# Side-chain replacements in a minibinder against Tubby C 2

The target is Tubby C 2, from Eubacteriales.

Target sequence: MSRFLIKQRVFSWTDTYYVYDEAGNPILFIKADWLSLGHRIRVFDNSTGEEIGIIQEKIFRIFKEFEISINGYSQGIIKQRFSIFRPVYDIDYRGWHLEGDFMEWNYDIFEGDRMVVRINKELFRWGDTYVIDVYYPEDDLPAIMIAIAMDAAKCSSDEQRNTFW

Starting binder sequence: SRIMRQINEVLKLARRVKRAGDKDAVRELEESAQPFTDAVNALDDADDDDDDDDELEKLLEEYEEAFLEAMDVVQSILRRQASQ

In silico complex, binder last:
């Protein structure tokens, strides 16, 4: 089981931030770009400087959709689903499904009956922190990127409240 | 587009139902309008490659029926709230 940390202030889509390991070492560098057509989040290995992943908003959709790519290969999609009173989000990656309250950053991700990711908001000395617990090491990068994409989808949903909800 | 205006109309009326503070009415609307929710999501899922025009037309027909039913339900709830 691996643990990763992201600071709560990730809602700034023109900013950069880090993902930390449990010891507090920055392991990923994240650059969000809201100035392009469609939002784009680039993920870099902090030790090599190499870009290893992209989260790309798809344009021309009724509802928000983000595609996740690792090393140039599409892995999955985070998609907003219509609901009368509040938006719901689906994960299209390896049959993963979410249980819990993603709007409060308190949710689990399952592959069938197997828990693969746990996400919680916890209080740390340096402010509110999102904790990502990944149960299987092959899922470390996908899980981190899905958590970032879920946050991106949540931020876009808040903007849509002035239009739809 | 027409569909976007229709969705927005349902949502505006749904917000009126919610503002009354009646949690039973909110649950009733969510449950009764589930076909509308499903139909909107089915249209959003429709592939742009349009391999089967008959399938898209069927989805549009199902949407139209679900929209009318959702409007009937939400308006019925609002009338009952106004009579309280």
């Amino acid at each position: 089981m691996s643990r990763f940390l992201i600071k709560q202030r990730v809602f700034s889509w023109t900013d950069t931030y880090y993902v930390y390991d449990e010891a507090g070492n920055p392991i990923l560098f994240i650059k969000a770009d809201w100035l392009s057509l469609g939002h784009r989040i680039r993920v870099f290995d902090n030790s090599t400087g190499e870009e290893i992943g992209i989260i790309q908003e798809k344009i021309f959709r009724i509802f928000k959709e983000f595609e996740i790519s690792i090393n140039g290969y599409s892995q999955g999609i985070i998609k907003q689903r219509f609901s009368i009173f509040r938006p719901v989000y689906d994960i299209d990656y390896r049959g993963w499904h979410l249980e819990g309250d993603f709007m409060e950053w308190n949710y689990d991700i399952f592959e069938g009956d197997r828990m693969v990711v746990r996400i919680n908001k916890e209080l740390f000395r340096w402010g509110d922190t999102y904790v990502i617990d990944v149960y299987y090491p092959e899922d470390d990068l996908p899980a981190i990127m899905i958590a970032i994409a879920m946050d991106a989808a949540k931020c876009s949903s808040d903007e849509q409240r002035n239009t739809f909800w | 587009s027409r569909i976007m205006r229709q969705i927005n109309e349902v949502l505006k009326l749904a917000r009126r139902v919610k503002r009354a503070g009646d949690k039973d009415a909110v649950r009733e609307l969510e449950e009764s309008a589930q076909p509308f929710t499903d139909a909107v999501n089915a249209l959003d899922d429709a592939d742009d490659d349009d391999d089967d025009d008959d399938e898209l037309e069927k989805l549009l027909e199902e949407y139209e029926e679900a929209f009318l039913e959702a409007m009937d339900v939400v308006q019925s709830i609002l009338r009952r709230q106004a009579s309280q």

All structures and binding effects described here are computed predictions, not measurements.

## 1. L11P, T37V, N41H and D45E

Predicted affinity falls relative to the starting design. In the binder's first helix, L11 packs against target F82, I84 and F164, while proline reaches only F82 and may distort the helix. In its second helix, E45 loses the aspartate's salt bridges to target K79 and R81. Binder V37 adds contact with target I84, and H41 preserves the asparagine's interactions, so positions 11 and 45 are the likelier causes.

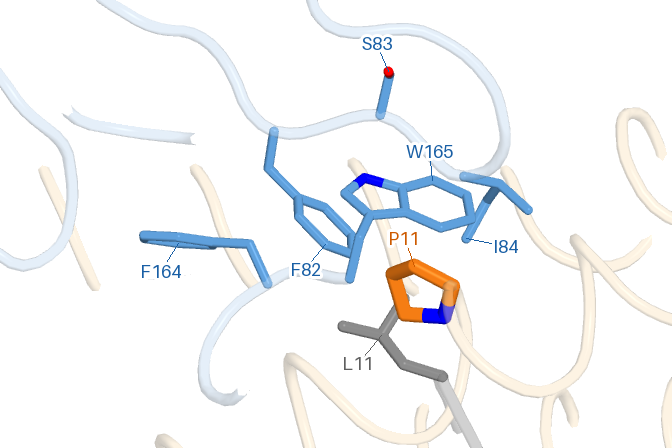
L11P near target F82, I84 and F164, with the old side chain gray, the new one orange and target residues blue. Throughout, dashed lines are the polar contacts of just the one model drawn; the description keeps to bonds found in a majority of the models.

## 2. A14G, L29F, A33F and V40L

This combination is predicted to be harmful. Originally, binder A14 and L29 rest against target F85, A33 grazes target I84, and V40 meets target F63 and F82. The variant has no reliable modelled placement. Glycine could loosen the first helix and the new rings could crowd the second, but no replacement can be singled out.

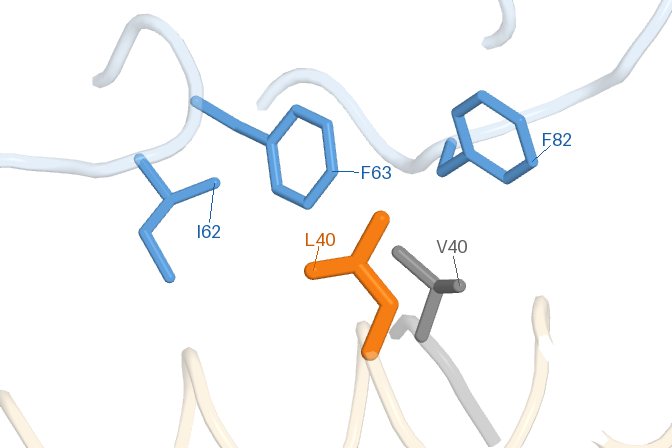
V40L with target I62, F63 and F82.

## 3. V26S

On its own, this replacement lowers predicted affinity. Position 26, in the binder's second helix, touches target F85 as either valine or serine, so the contacts do not explain the drop. Serine offers the ring less nonpolar surface, which may matter in this setting.

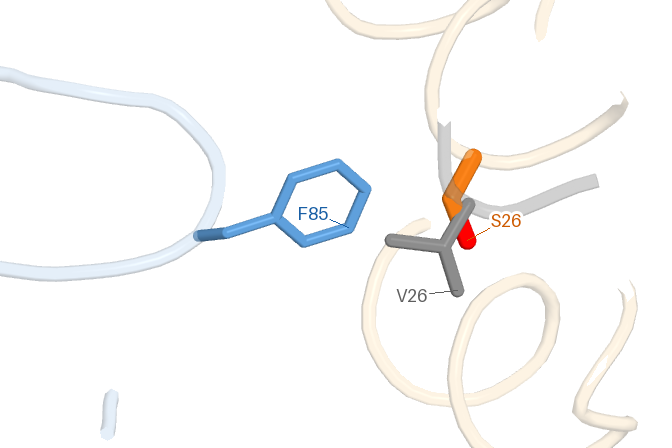
V26S beside target F85.

## 4. D44W

Predicted affinity falls sharply. Binder D44, in the second helix, lies against target I62 and F63 and forms a salt bridge with target K79. With tryptophan, the binder's placement becomes uncertain. The large ring cannot supply that charge and plausibly does not fit.

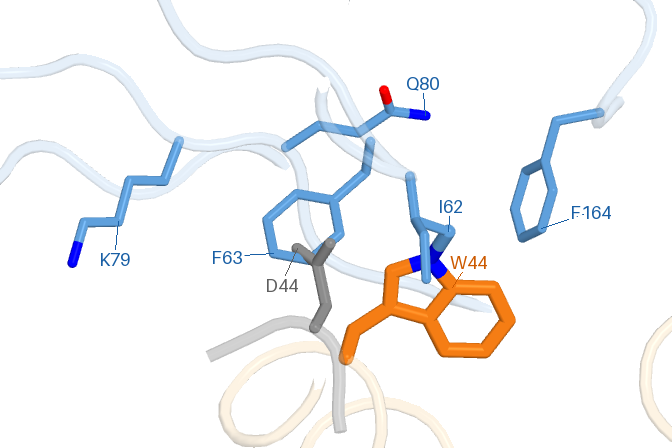
D44W among target I62, F63 and K79.

## 5. F36I and N41E

The pair is predicted to be harmful. Binder F36 and N41 both contact target F82, and N41 also hydrogen bonds to its backbone and touches target R81. No dependable complex emerges to show the new contacts. Losing the aromatic ring, or putting a charge at the backbone bond, could be responsible.

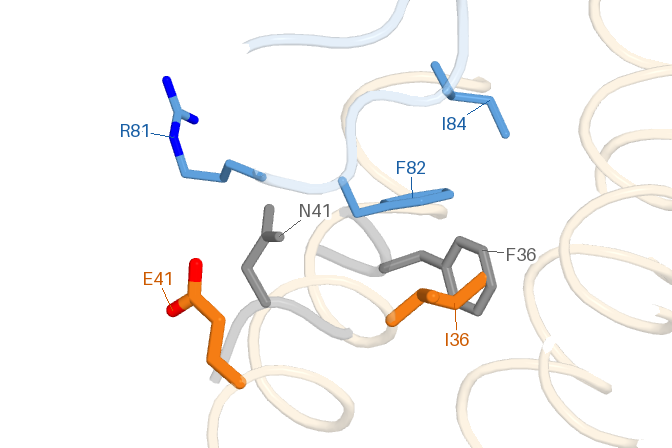
N41E and F36I around target R81, F82 and I84.

## 6. I3V, A20S, T37A and D44N

Together these reduce predicted affinity. Binder positions 3 and 20 make no lasting target contact before or after, and A37 still touches target F82. Binder N44 hydrogen bonds to the backbone of target I62 and F63 but gives up the salt bridge to target K79. The missing charge is a reasonable suspect, though it is not tested alone.

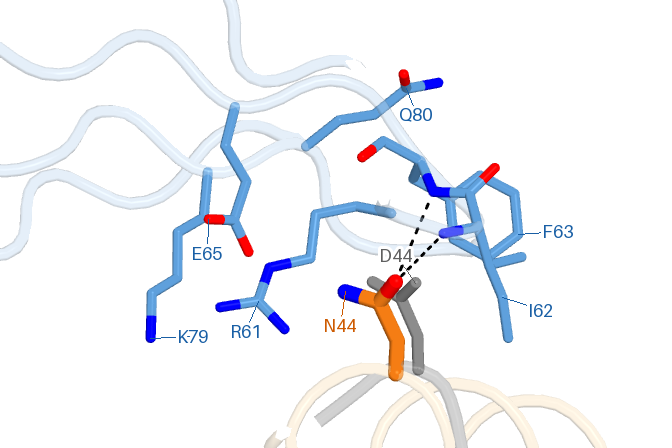
D44N near target I62, F63 and K79.

## 7. L11V and D47M

Predicted affinity rises. Binder V11 keeps the leucine's contacts with target F82 and F164, and trades target I84 for W165. In the binder's second helix, D47 has no steady partner, whereas methionine packs against target I62. Neighboring binder D48 also comes to touch target R61.

A flexible, nonpolar side chain should suit isoleucine better than a carboxylate does, although either replacement could supply the gain. Both carry forward in the best design so far.

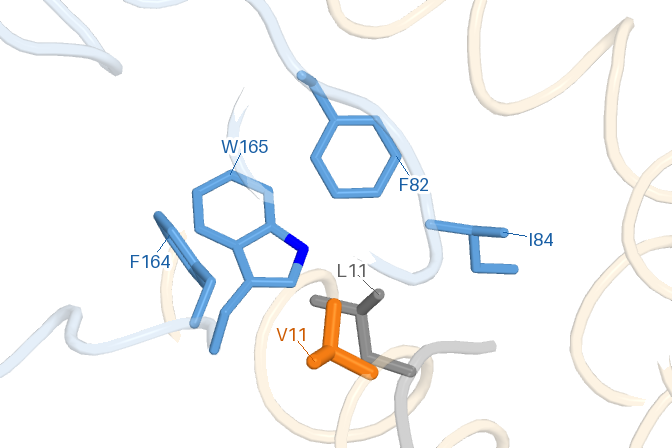
L11V among target F82, I84, F164 and W165.

## 8. M4I, N8L, T37W and D45Y

This set is predicted to be very harmful. In the best design so far, binder M4 and N8 touch target F164, T37 touches target F82, and D45 pairs with target K79 and R81. The variant cannot be placed with confidence. Tryptophan may overfill the space beside F82, and tyrosine cannot form the salt bridges.

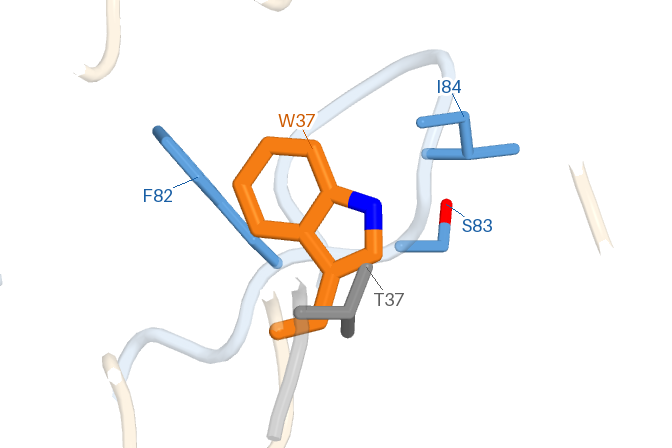
T37W next to target F82, S83 and I84.

## 9. I7Y and L43T

Predicted affinity goes down. Binder I7, in the first helix, contacts target F82 and F164. Tyrosine keeps F82 and reaches target I62 and F63, but loses F164. Binder N8 and V11 also leave that residue, and binder R15 loses its hydrogen bond to the F164 backbone.

Binder position 43 has no steady target contact either way. The ring may therefore be displacing the target's C-terminal tail.

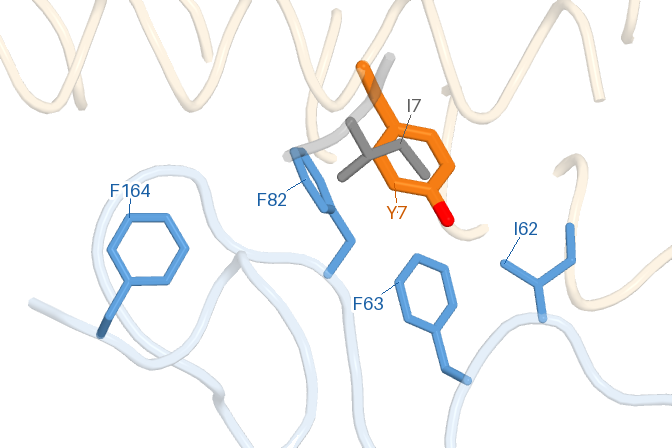
I7Y with target I62, F63, F82 and F164.

## 10. I7F and F36L

These replacements are predicted to be harmful. Binder F7 retains target F82 and F164 and adds target I62 and F63, yet binder R15 again loses its backbone hydrogen bond to F164. Binder L36 still meets F82, though without an aromatic face. Either change could be costly, and touching more of the target is no guarantee of a better fit.

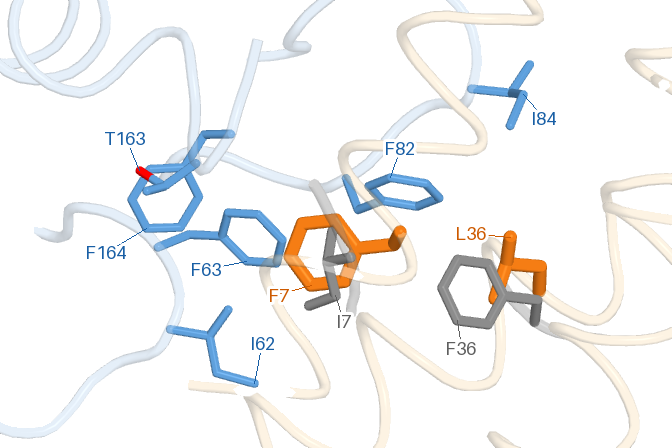
I7F and F36L with target I62, F63, F82 and F164.

## 11. I7V, L29I, N41D and M47K

A steep fall in predicted affinity follows. Binder V7 loses target F164, as do binder N8, V11 and R15. Binder I29 keeps target F85 but loses I84. Binder D41 still hydrogen bonds to the backbone of target F82 but stops packing against it, while K47 brings a charge to the contact with target I62. Thinner packing across the hydrophobic patch probably adds up.

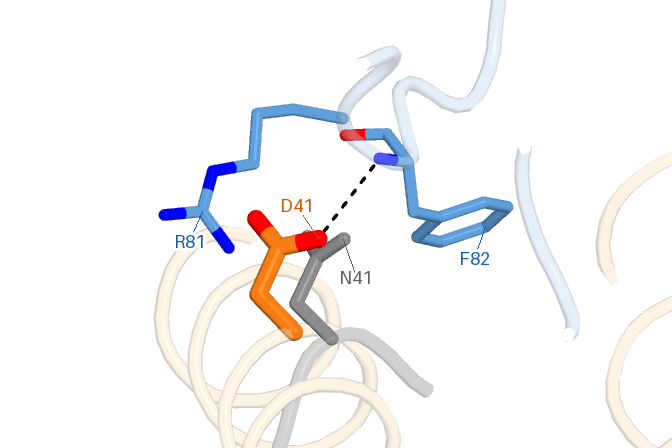
N41D beside target R81 and F82.

## 12. D48G

This single replacement is predicted to be helpful. Binder D48, in the second helix, forms a salt bridge with target R61 but also sits near the negatively charged target E65. Glycine only brushes target F60 and R61. Relief of that repulsion, or extra backbone freedom, may outweigh the lost salt bridge. D48G joins the best design so far.

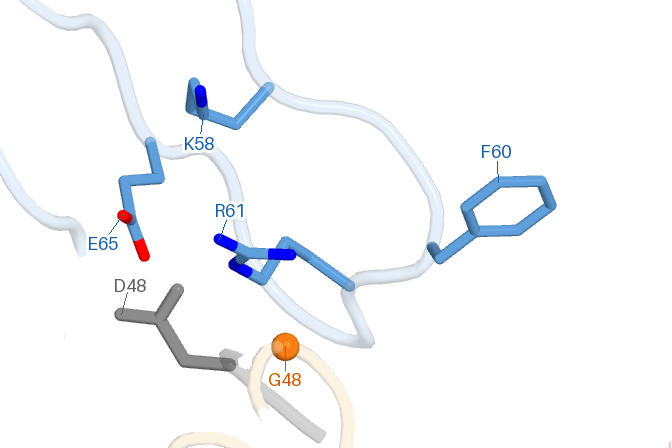
D48G near target F60, R61 and E65.

## 13. L68I

The swap is predicted to be harmless, with no clear gain, and is not kept. Position 68 lies in the binder's third helix, where neither of these similar side chains has a steady target contact.

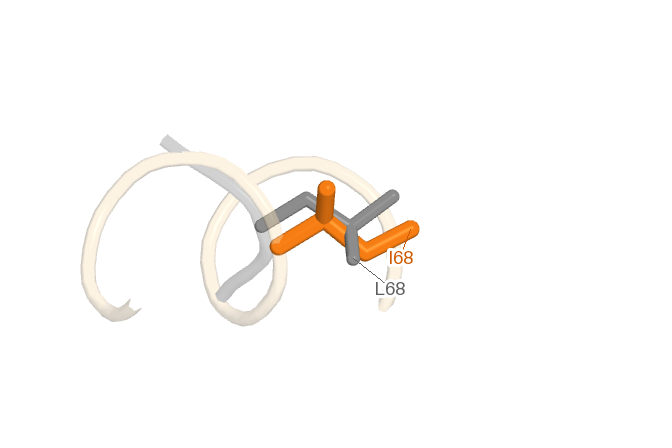
L68I, with no target residue close enough to be drawn.

## 14. K18F

Predicted affinity is essentially unchanged, so lysine stays. At position 18 in the binder's first helix, both side chains pack against target F85. Lysine's hydrocarbon stem may already provide what a ring would offer here.

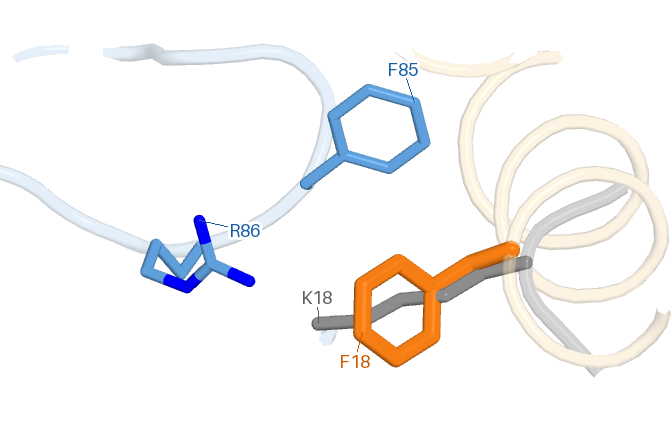
K18F alongside target F85 and R86.

## 15. M4N, R19E, V26S and V40L

Predicted affinity rises, and the whole set enters the best design so far. Binder N4 keeps the contact with target F164, S26 keeps target F85, and position 19 remains without a steady partner. Binder L40 meets target F63 and F82 as valine does, perhaps filling the space more fully.

Elsewhere, binder E30 gains target I84 and binder L43 gains target I62, while binder R15 loses its hydrogen bond to target F164. That bond is evidently dispensable in the model. No single replacement can take the credit: V26S is predicted to be harmful alone, so it is either offset here or dependent on context.

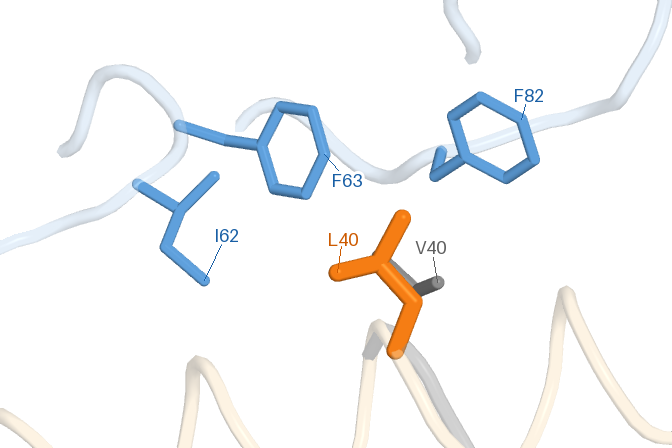
V40L against target I62, F63 and F82.

## 16. V10I, A14L, K18E and F36L

The combination is predicted to be harmful. Binder E18 keeps target F85 and turns the lysine's likely repulsion with target R86 into a salt bridge, and L36 still touches target F82. However, binder L14 loses the alanine's contact with F85, and I10 loses a faint one with target I84.

Binder I7 and V11 also part from F82, and binder L29 from I84. Added bulk in the first helix may disturb more packing than the salt bridge repays.

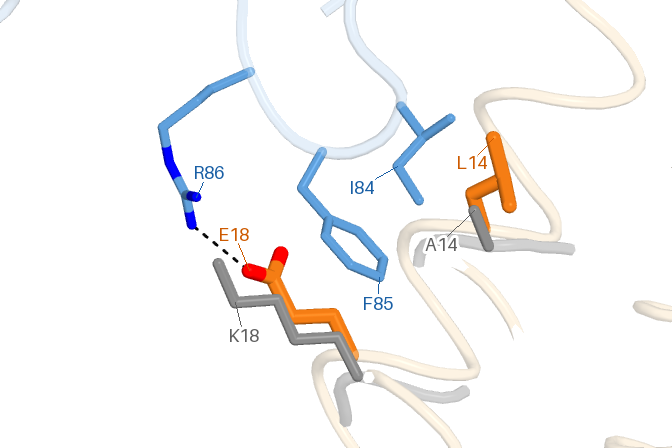
K18E and A14L near target I84, F85 and R86.

## 17. I3V

Predicted affinity holds about level, and isoleucine is retained. Near the start of the binder's first helix, either residue only skims target I62, so a missing methyl group probably matters little.

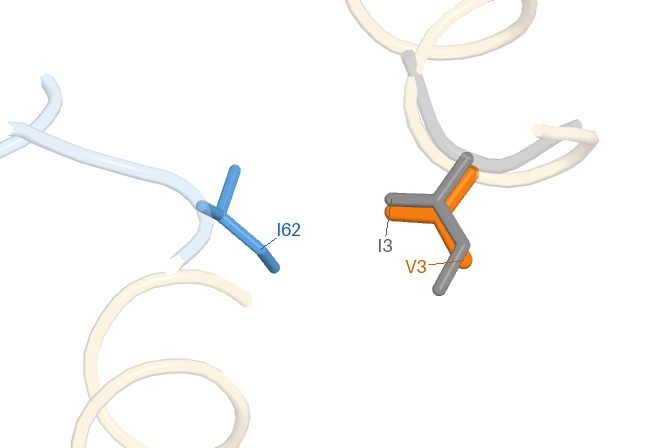
I3V near target I62.

## 18. A33V, T37L, D44Y and M47E

Predicted affinity falls heavily. Beforehand, binder A33 packs against target I84, T37 against target F82, and M47 against target I62. Binder D44 touches target I62 and F63, hydrogen bonds to the I62 backbone and pairs with target K79.

The variant has no trustworthy modelled arrangement. Tyrosine at position 44 echoes the earlier tryptophan, but crowding at 33 and 37 or the charge at 47 could contribute too.

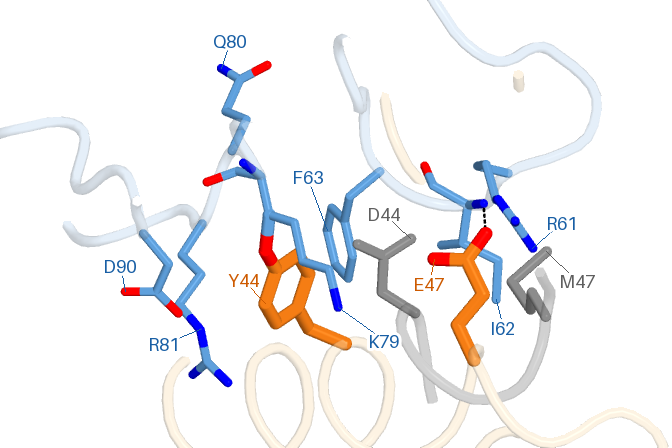
D44Y and M47E near target I62, F63 and K79.

## What the predictions favor against this target

The best design overall is variant 15, which carries M4N, L11V, R19E, V26S, V40L, D47M and D48G. Its interface is modelled with confidence, and its predicted affinity is far above that of the starting design.

Final binder sequence: SRINRQINEVVKLARRVKEAGDKDASRELEESAQPFTDALNALDDAMGDDDDDDELEKLLEEYEEAFLEAMDVVQSILRRQASQ

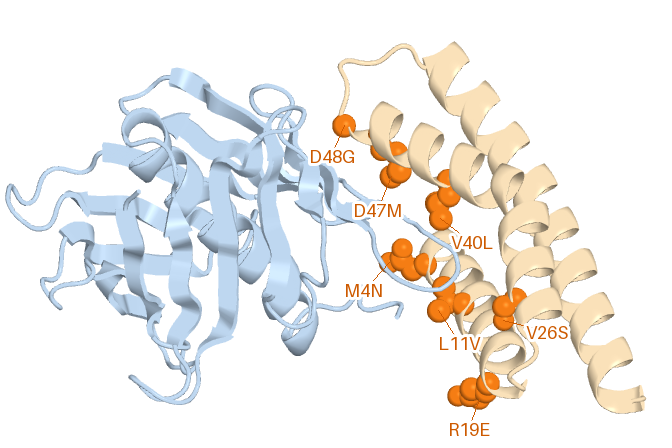
The whole final complex, with the target pale blue, the binder pale orange and side chains that differ from the start as orange spheres.

The predictions favor closely fitted, mostly nonpolar side chains from the binder's first two helices against the target's hydrophobic loops. Target F82 is central, surrounded by binder I7, V11, F36, T37 and L40, with I7 and V11 also holding target F164. Small residues at binder positions 14 and 33, together with L29, cover target I84 and F85. Binder L43 and M47 give target I62 aliphatic partners.

The favored polar residues are binder N41, which hydrogen bonds to the backbone of target F82, and D44 and D45, which pair with target K79 and R81. A salt bridge is not automatically useful, since glycine is preferred at binder position 48, where aspartate also approaches target E65.

The clearest thing to avoid is a bulky aromatic at binder position 44. Rings at binder position 7, proline at 11, larger residues at 14, 33 or 37, loss of F36 and a charge at 47 also look unfavorable, though that evidence comes from combined replacements. Binder positions 3, 18 and 68 tolerate the single replacements tried.